A phenylalanine one residue from the end of the chain was the most distinctive feature of this site. It lay in the C-terminal tail of the target, a response regulatory domain-containing protein from Cyanophyceae, beside a helical surface mixing hydrophobic side chains with glutamates.

Target sequence: MMSKKILVVDDDEAIREVIKSCLEELAAWEVLLAASGLEGLRIANSEPLDAILLDISMPEMNGIEMLRKLQENYPAREIPVFLLTGRVLSGDRQPFLQLPQVVGVIVKPFNAIKLVEQVAHCLGWKLEFL

Starting nanobody: QVQLVESGGGLVQAGDSLRLSCAASGLTYPILAMGWFRQAPGREREFVASITVSSGKTYGTDSVKGRFAISRDNAKNTMYLQMNSLKPEDTAVYYCAAVLLLPDGRLKRYWGQGTQVTVSS

Folding the sequences together gives this model.
């Protein structure tokens, strides 16, 4: 009987609340929220997280910088990360996919059912919807 | 107002079958998923089975796999739970649940009133 604990990092409050609602109501996962990469790092250092959903377009500490600092400051933490993106980006987006912690990409806008399915599938979690 | 109304419960013998129904009405927003939970006296409510509306994919807890089958009639907004090979351990109040998609993208869960299923040995 172990609930999953997921950190959602996105500077858009509406997006954070929508994702939280999807994960909680469909999968009964525990959700923590961060509005910035710095807040996200603090939570990741103090909570036993099972995954991170991370917006790569946040202004002051973008998703890649958060990931790099997590690895540099806390290299023993192997928390899987899904990147949140508003659209397919050209040219320079490929380095995101090569980061060792990145296990998937979630494109906004997302479908609630598909979001939960993608997270569970990529991490091998059993899903009982509701 | 959104309402979920369960029916089909009753008293049966071990080995018998029952079919539960859950009719949804008062829907202002689309249903994403529906499911069944059950609660025995003195126990916490536990998940039994669920179905996603768009794909029809189903899920079920291990203790009922192979015995219970969930289905849905899209035209009637009615969900069913076919319960076969019933055991005394299946005795509980069975609750219907539905999760709806709100305009702002958040989800809201609704519960039915419950229907009693009693399985005697």
């Amino acid at each position: 009987m172990m609930s999953k604990k997921i950190l959602v990092v996105d500077d858009d409050e509406a997006i954070r609340e929508v994702i939280k609602s999807c994960l909680e109501e469909l999968a009964a996962w525990e959700v923590l929220l961060a509005a910035s990469g710095l807040e996200g790092l603090r939570i990741a250092n103090s909570e036993p997280l099972d995954a991170i959903l991370l917006d790569i377009s946040m202004p002051e500490m973008n998703g890649i910088e958060m990931l790099r600092k997590l690895q540099e400051n806390y290299p023993a933490r192997e928390i899987p990360v899904f990147l949140l993106t508003g659209r397919v980006l050209s040219g320079d987006r490929q380095p995101f996919l090569q980061l060792p912690q990145v296990v998937g990409v979630i494109v906004k806008p997302f479908n609630a059912i598909k979001l939960v399915e993608q997270v569970a599938h990529c991490l091998g979690w059993k899903l009982e919807f509701l | 107002q959104v309402q979920l109304v369960e029916s089909g419960g009753g008293l049966v013998q071990a080995g018998d079958s029952l079919r539960l129904s859950c009719a949804a009405s008062g829907l202002t927003y689309p249903i994403l998923a529906m499911g069944w939970f059950r609660q025995a006296p003195g126990r916490e409510r536990e998940f039994v089975a669920s179905i996603t509306v768009s794909s029809g994919k189903t899920y079920g807890t291990d203790s009922v796999k192979g015995r219970f089958a969930i289905s849905r009639d899209n035209a009637k907004n009615t969900m069913y739970l076919q319960m076969n090979s019933l055991k005394p351990e299946d005795t509980a109040v069975y609750y219907c649940a539905a999760v709806l998609l709100l305009p702002d993208g958040r989800l809201k869960r609704y519960w039915g009133q419950g229907t009693q299923v009693t399985v005697s040995s």

All structures and binding effects described here were computed, and none was measured. Numbering runs sequentially along each chain, without an antibody scheme.

At the start, the nanobody's CDR2 and nearby framework met the target's tail, E128 to L130, while CDR3 lay against the helix carrying E17 to L26. Each variant was compared with its parent, the best design up to that point.

Changing T to G at position 52 was predicted to weaken binding greatly. This CDR2 threonine had rested against the target's I113, and without it no reliable complex emerged. Glycine removes the side chain and frees the backbone, and either could have mattered.

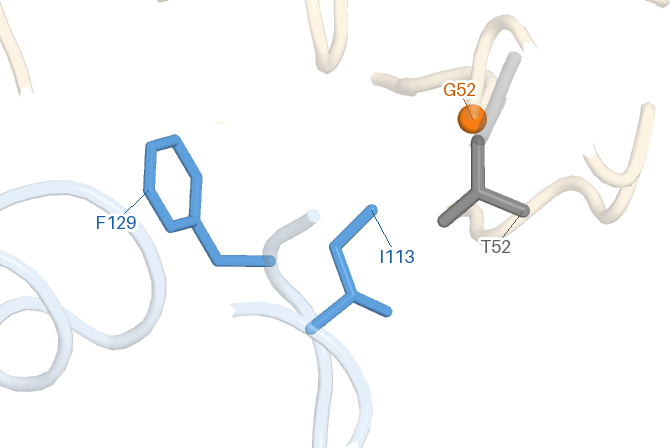
T to G at position 52 near the target's I113 and F129, with the old side chain gray, the new one orange and target residues blue. Only one of the repeated predictions is pictured each time, with dashes for its possible hydrogen bonds; the text goes by what most predictions agree on, which may be fewer bonds.

With A to V at position 33 and L to Q at position 101, the modelled binder was likely tighter, and it became the parent. V33 in CDR1 kept alanine's contact with the target's L130, offering more hydrophobic surface. Q101 in CDR3 grazed the target's A112, where leucine had made no lasting contact, and the binder's R106 gained the target's V18. Neither change was tested alone.

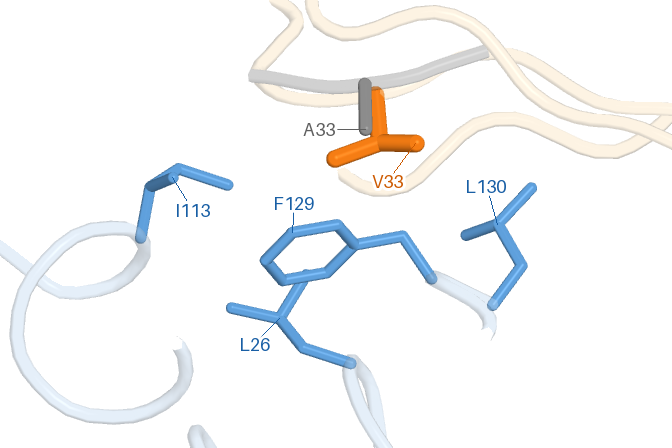
A to V at position 33, with the target's L26, I113, F129 and L130.

Per the model, combining S to D at position 50, V to P at 99, G to Q at 105 and R to T at 109 probably lowered affinity sharply. No dependable pose was found. In the parent, S50 had hydrogen-bonded to the target's F129 backbone, V99 had touched L26 and L130, and R109 had formed a salt bridge with E25, so several interactions were at risk together.

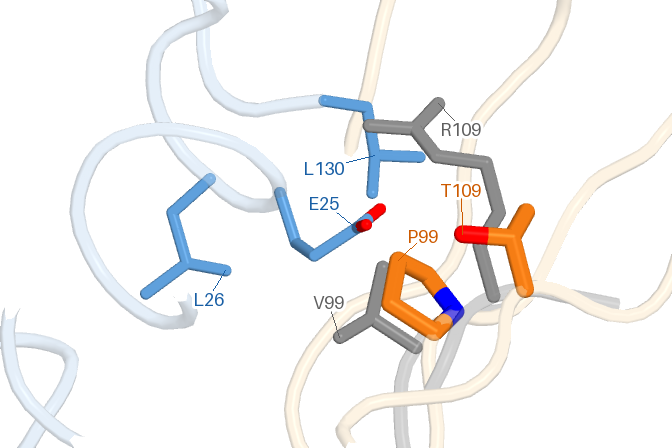
R to T at position 109 and V to P at 99, laid onto the parent's pose, with the target's E25, L26 and L130.

On its own, S to I at position 50 was predicted to weaken binding severely. The complex could not be placed with confidence. Isoleucine has no hydroxyl to offer the target's F129 backbone, and its branched side chain may have crowded the tail.

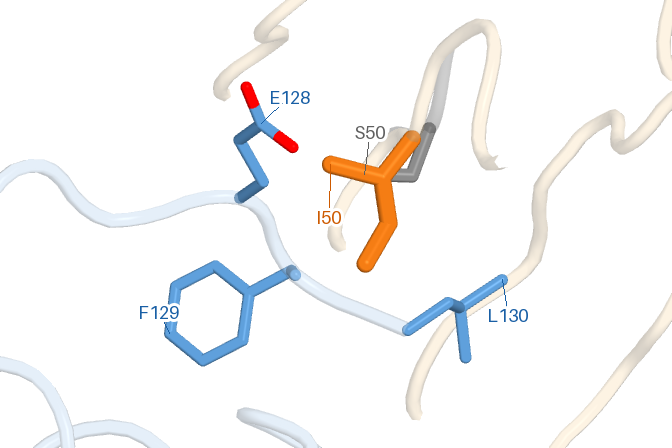
S to I at position 50, laid onto the parent's pose, with the target's E128, F129 and L130.

T to L at position 52 gave a binder predicted to be tighter, and the change was carried forward. Threonine had only brushed the target's I113 and F129 in this parent, whereas leucine packed against both, apparently having the reach to bridge two hydrophobic side chains. The binder's S50 also gained a hydrogen bond to the E128 backbone, while R109 lost contact with L130.

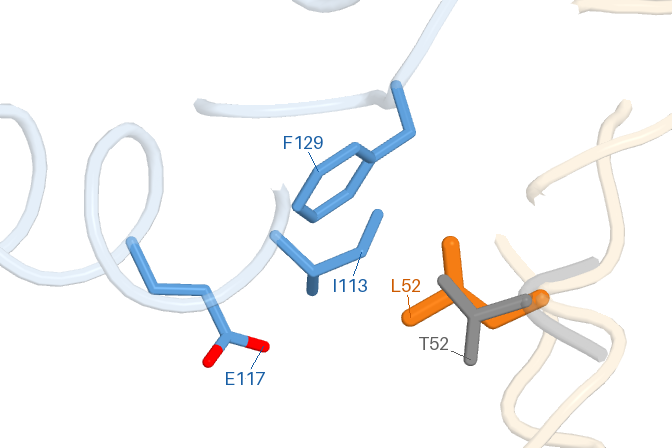
T to L at position 52, with the target's I113, E117 and F129.

According to the model, S to Y at position 50 probably lowered affinity. The ring lay against the target's E128, F129 and L130, but serine's two hydrogen bonds to the backbone were gone. The binder's Y59 also lost L127 and F129, and V99 lost L130. A large residue could evidently be accommodated, but its packing seemed a poor exchange for those bonds.

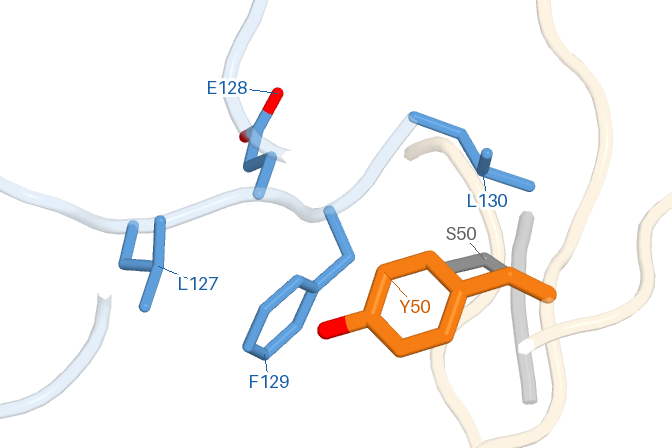
S to Y at position 50, with the target's L127, E128, F129 and L130.

Changing Y to S at position 59 was predicted to leave binding about the same, so the parent stayed. This CDR2 tyrosine had covered the target's L127 to F129, while serine hydrogen-bonded to the L130 backbone. The binder's framework residues F37 and F47 switched from L130 to F129, suggesting that the tail had another, comparably good way to sit.

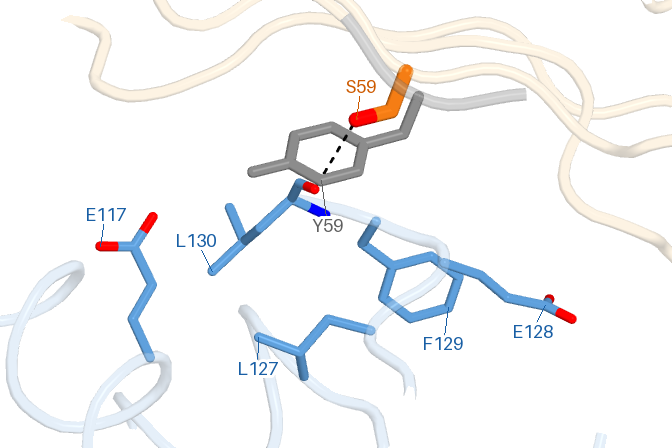
Y to S at position 59, with the target's E117, L127, E128, F129 and L130.

With S to L at position 50, the modelled binder was likely far looser than the parent. As with isoleucine, no credible pose emerged, again suggesting that a hydrocarbon side chain could not replace serine's bonds to the tail backbone.

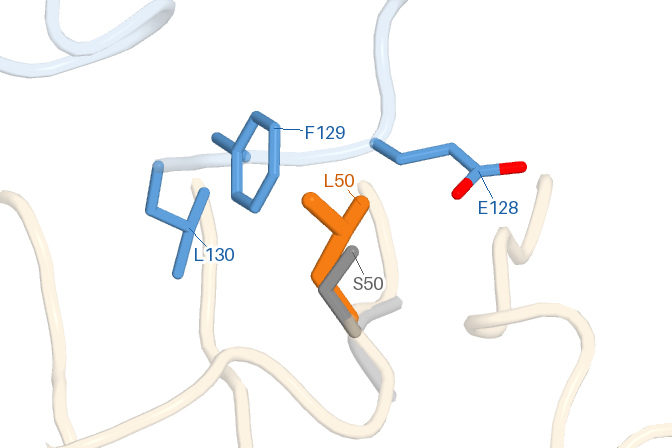
S to L at position 50, with the target's E128, F129 and L130.

Per the model, L to F at position 32 with L to V at 52 probably reduced affinity greatly. F32 in CDR1 packed against the target's A112 and I113, where leucine had only skimmed A112. The shorter V52 kept I113 but lost F129, and S50 lost both backbone hydrogen bonds. New links from the binder's K57 and Y59 to the target's E117 apparently did not compensate.

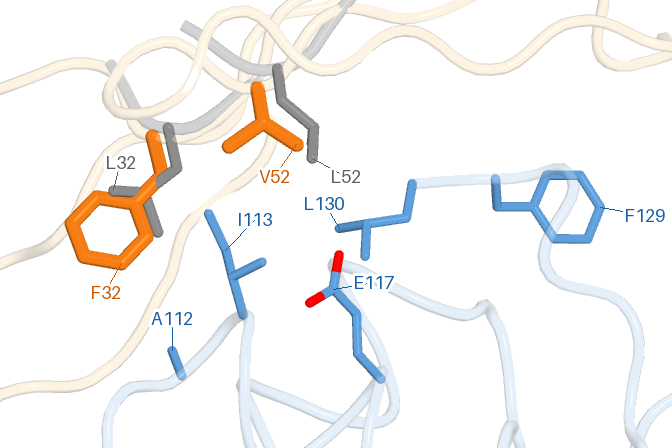
L to V at position 52 and L to F at 32, with the target's A112, I113, E117, F129 and L130.

Pairing L to Y at position 32 with L to S at 52 was also predicted to weaken binding greatly. Y32 hydrogen-bonded to the target's N111 and the backbone of A112 and I113, but S52 kept only a faint touch on I113. Again the E117 links appeared and S50's bonds vanished. In both variants, the tail's hold seemed to matter more than the added contacts, though the effects of positions 32 and 52 could not be separated.

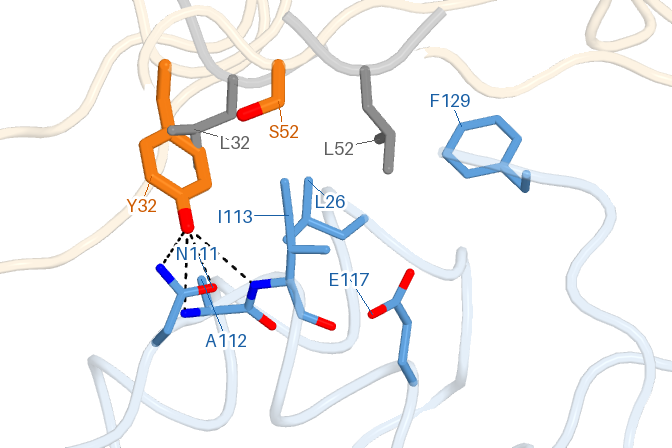
L to Y at position 32 and L to S at 52, with the target's L26, N111, A112, I113, E117 and F129.

With I to L at position 31, L to I at 52, P to S at 103 and L to P at 107, the predicted binder was much looser. Positions 31 and 103 stayed clear of the target, and I52 retained leucine's partners. The likeliest culprit was P107 in CDR3, which kept the target's S21 and C22 but lost E25, L26 and A112. The backbone hydrogen bond to S21 also disappeared, consistent with proline's lack of an amide hydrogen.

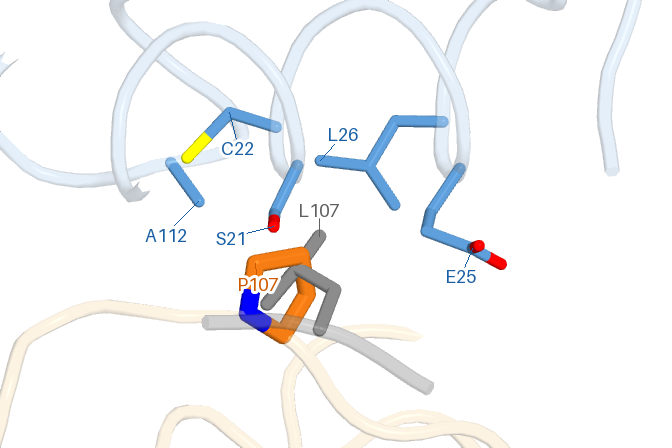
L to P at position 107, with the target's S21, C22, E25, L26 and A112.

In the model, V to E at position 99, R to G at 106, L to W at 107 and R to Y at 109 together probably cut affinity sharply. No reliable complex formed. All four original residues had contacted the target's E17 to L26 helix. Glutamate at 99 would face the target's E25 just as the salt bridge from R109 was removed, and tryptophan may have overfilled leucine's space.

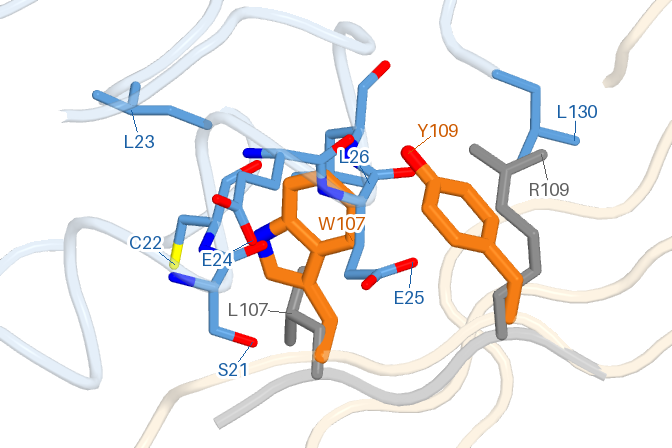
L to W at position 107 and R to Y at 109, laid onto the parent's pose, with the target's S21 to L26 and L130.

Taken alone, S to D at position 50 was predicted to weaken binding severely. It gave no trustworthy pose. Aspartate is small and polar, but normally cannot donate a hydrogen bond, and its charge would sit near the target's E128 and backbone carbonyls. This change might have sufficed to undo the earlier variant that contained it.

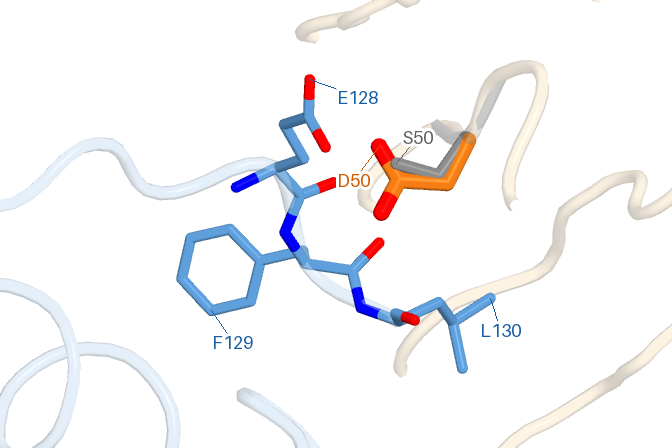
S to D at position 50, laid onto the parent's pose, with the target's E128, F129 and L130.

With S to R at position 50, L to P at 52, R to Y at 106 and R to N at 109, the modelled binder was likely far looser. No convincing pose was found. The changes struck both the CDR2 contacts with the target's tail and the CDR3 contacts with its helix, so none could be blamed individually.

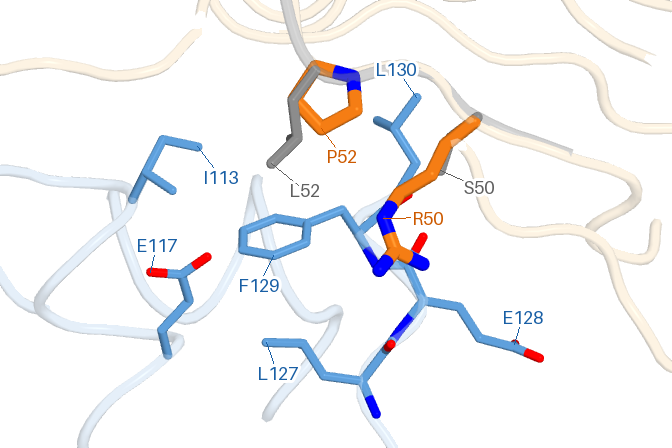
S to R at position 50 and L to P at 52, laid onto the parent's pose, with the target's I113, E117 and L127 to L130.

Per the model, L to F at position 100 with D to N at 104 probably left affinity unaltered, and neither was kept. Both lay at the margins in CDR3. Position 100 had no consistent target contact, and 104 just grazed the target's V18 before and after.

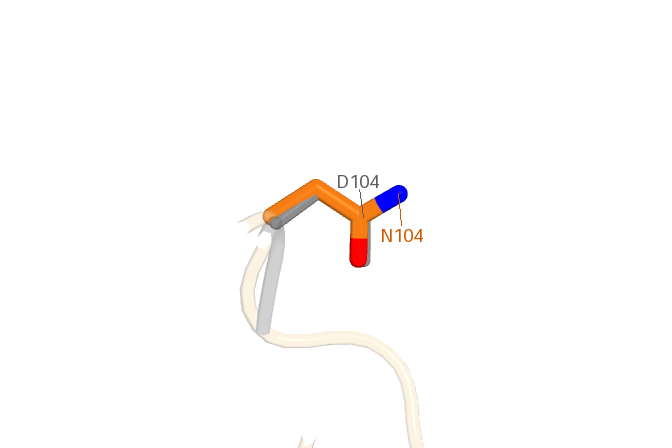
D to N at position 104, with no target residue close enough to be drawn.

Changing R to F at position 106 was predicted to weaken binding greatly. Arginine had lain along the target's E17, V18 and S21. With phenylalanine the pose shifted, the ring meeting the target's F82, V105, I106, Q118 and C122, while the binder's V33, F37 and F47 lost L130. Arginine's long, charged side chain presumably suited the partly acidic original patch better.

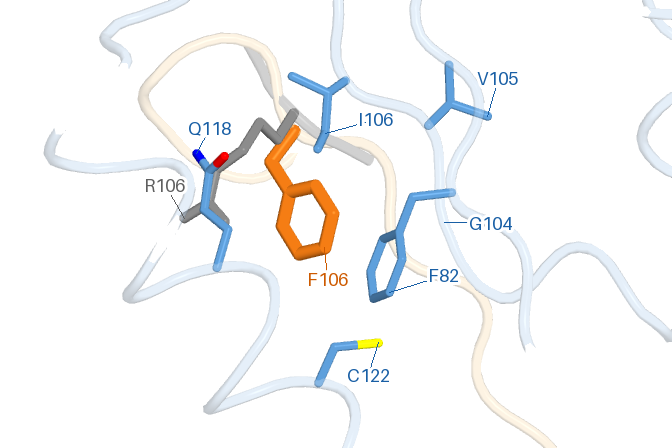
R to F at position 106, with the old binder laid onto the new pose and the target's F82, G104, V105, I106, Q118 and C122.

With G to D at position 56, Y to Q at 59, P to S at 103 and G to M at 105, the predicted binder was tighter and became the parent. D56 and S103 stayed off the interface. Q59 gave up tyrosine's packing but touched the target's L130 and hydrogen-bonded to its backbone, and the binder's V33, F37 and F47 switched from L130 to F129. M105 packed against the target's V18, which glycine had scarcely reached. Since serine at 59 had caused a similar switch without benefit, methionine or glutamine's extra packing may have supplied the gain, though neither was isolated.

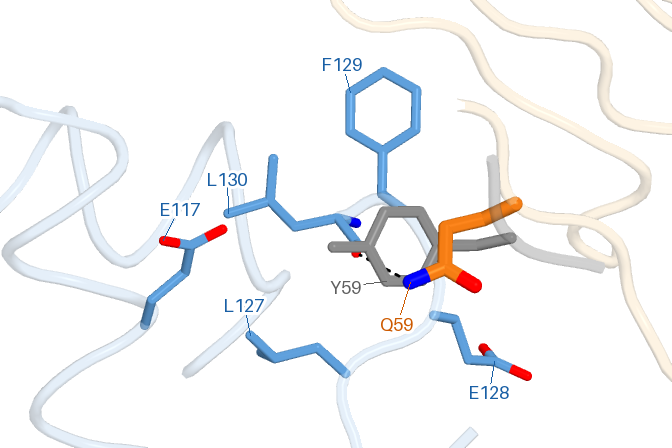
Y to Q at position 59, with the target's E117, L127, E128, F129 and L130.

According to the model, V to T at position 33, L to T at 52, Q to E at 59 and L to R at 107 probably lowered affinity sharply. No reliable pose remained. Three hydrophobic residues that had met the target's F129, I113 and L26 became polar or charged, and glutamate could not donate a hydrogen bond to the L130 backbone as glutamine could.

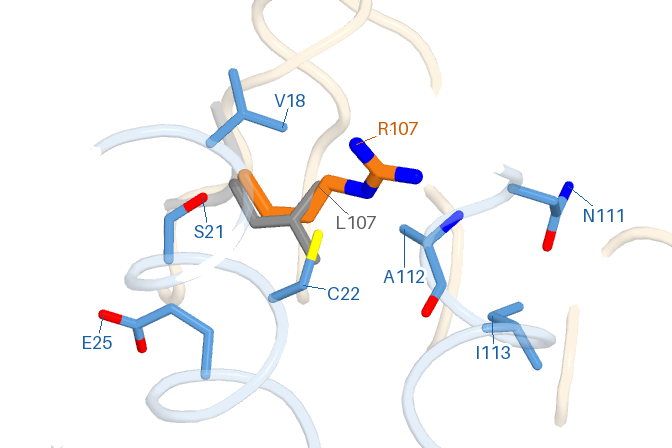
L to R at position 107, laid onto the parent's pose, with the target's V18, S21, C22, E25, N111, A112 and I113.

The best design overall carried V33, L52, D56, Q59, Q101, S103 and M105. It was predicted to bind far better than the starting nanobody, with a confidently modelled interface.

Final sequence: QVQLVESGGGLVQAGDSLRLSCAASGLTYPILVMGWFRQAPGREREFVASILVSSDKTQGTDSVKGRFAISRDNAKNTMYLQMNSLKPEDTAVYYCAAVLQLSDMRLKRYWGQGTQVTVSS

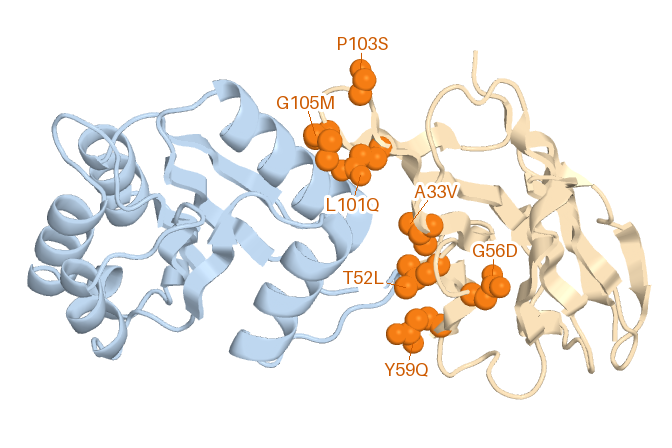
The final complex, with the target pale blue, the binder pale orange and side chains that differ from the start as orange spheres.

The predictions favored a binder that held the target's tail and neighboring helices together. At the tail, they favored hydrophobic side chains around F129, supplied by the binder's V33, F37, F47 and V99, with serine at 50 bonding to the backbone and a neutral polar residue at 59 reaching L130. On the helices, they favored leucine at 52 against I113, leucine at 107 against C22, L26 and A112, arginines at 106 and 109 near E17 and E25, and possibly methionine at 105 over V18. The clearest things to avoid were hydrophobic, aromatic or acidic replacements for S50, glycine at 52 and phenylalanine at 106. Evidence from combined changes also argued against proline or charge at 107, and against aromatics at 32 paired with smaller residues at 52.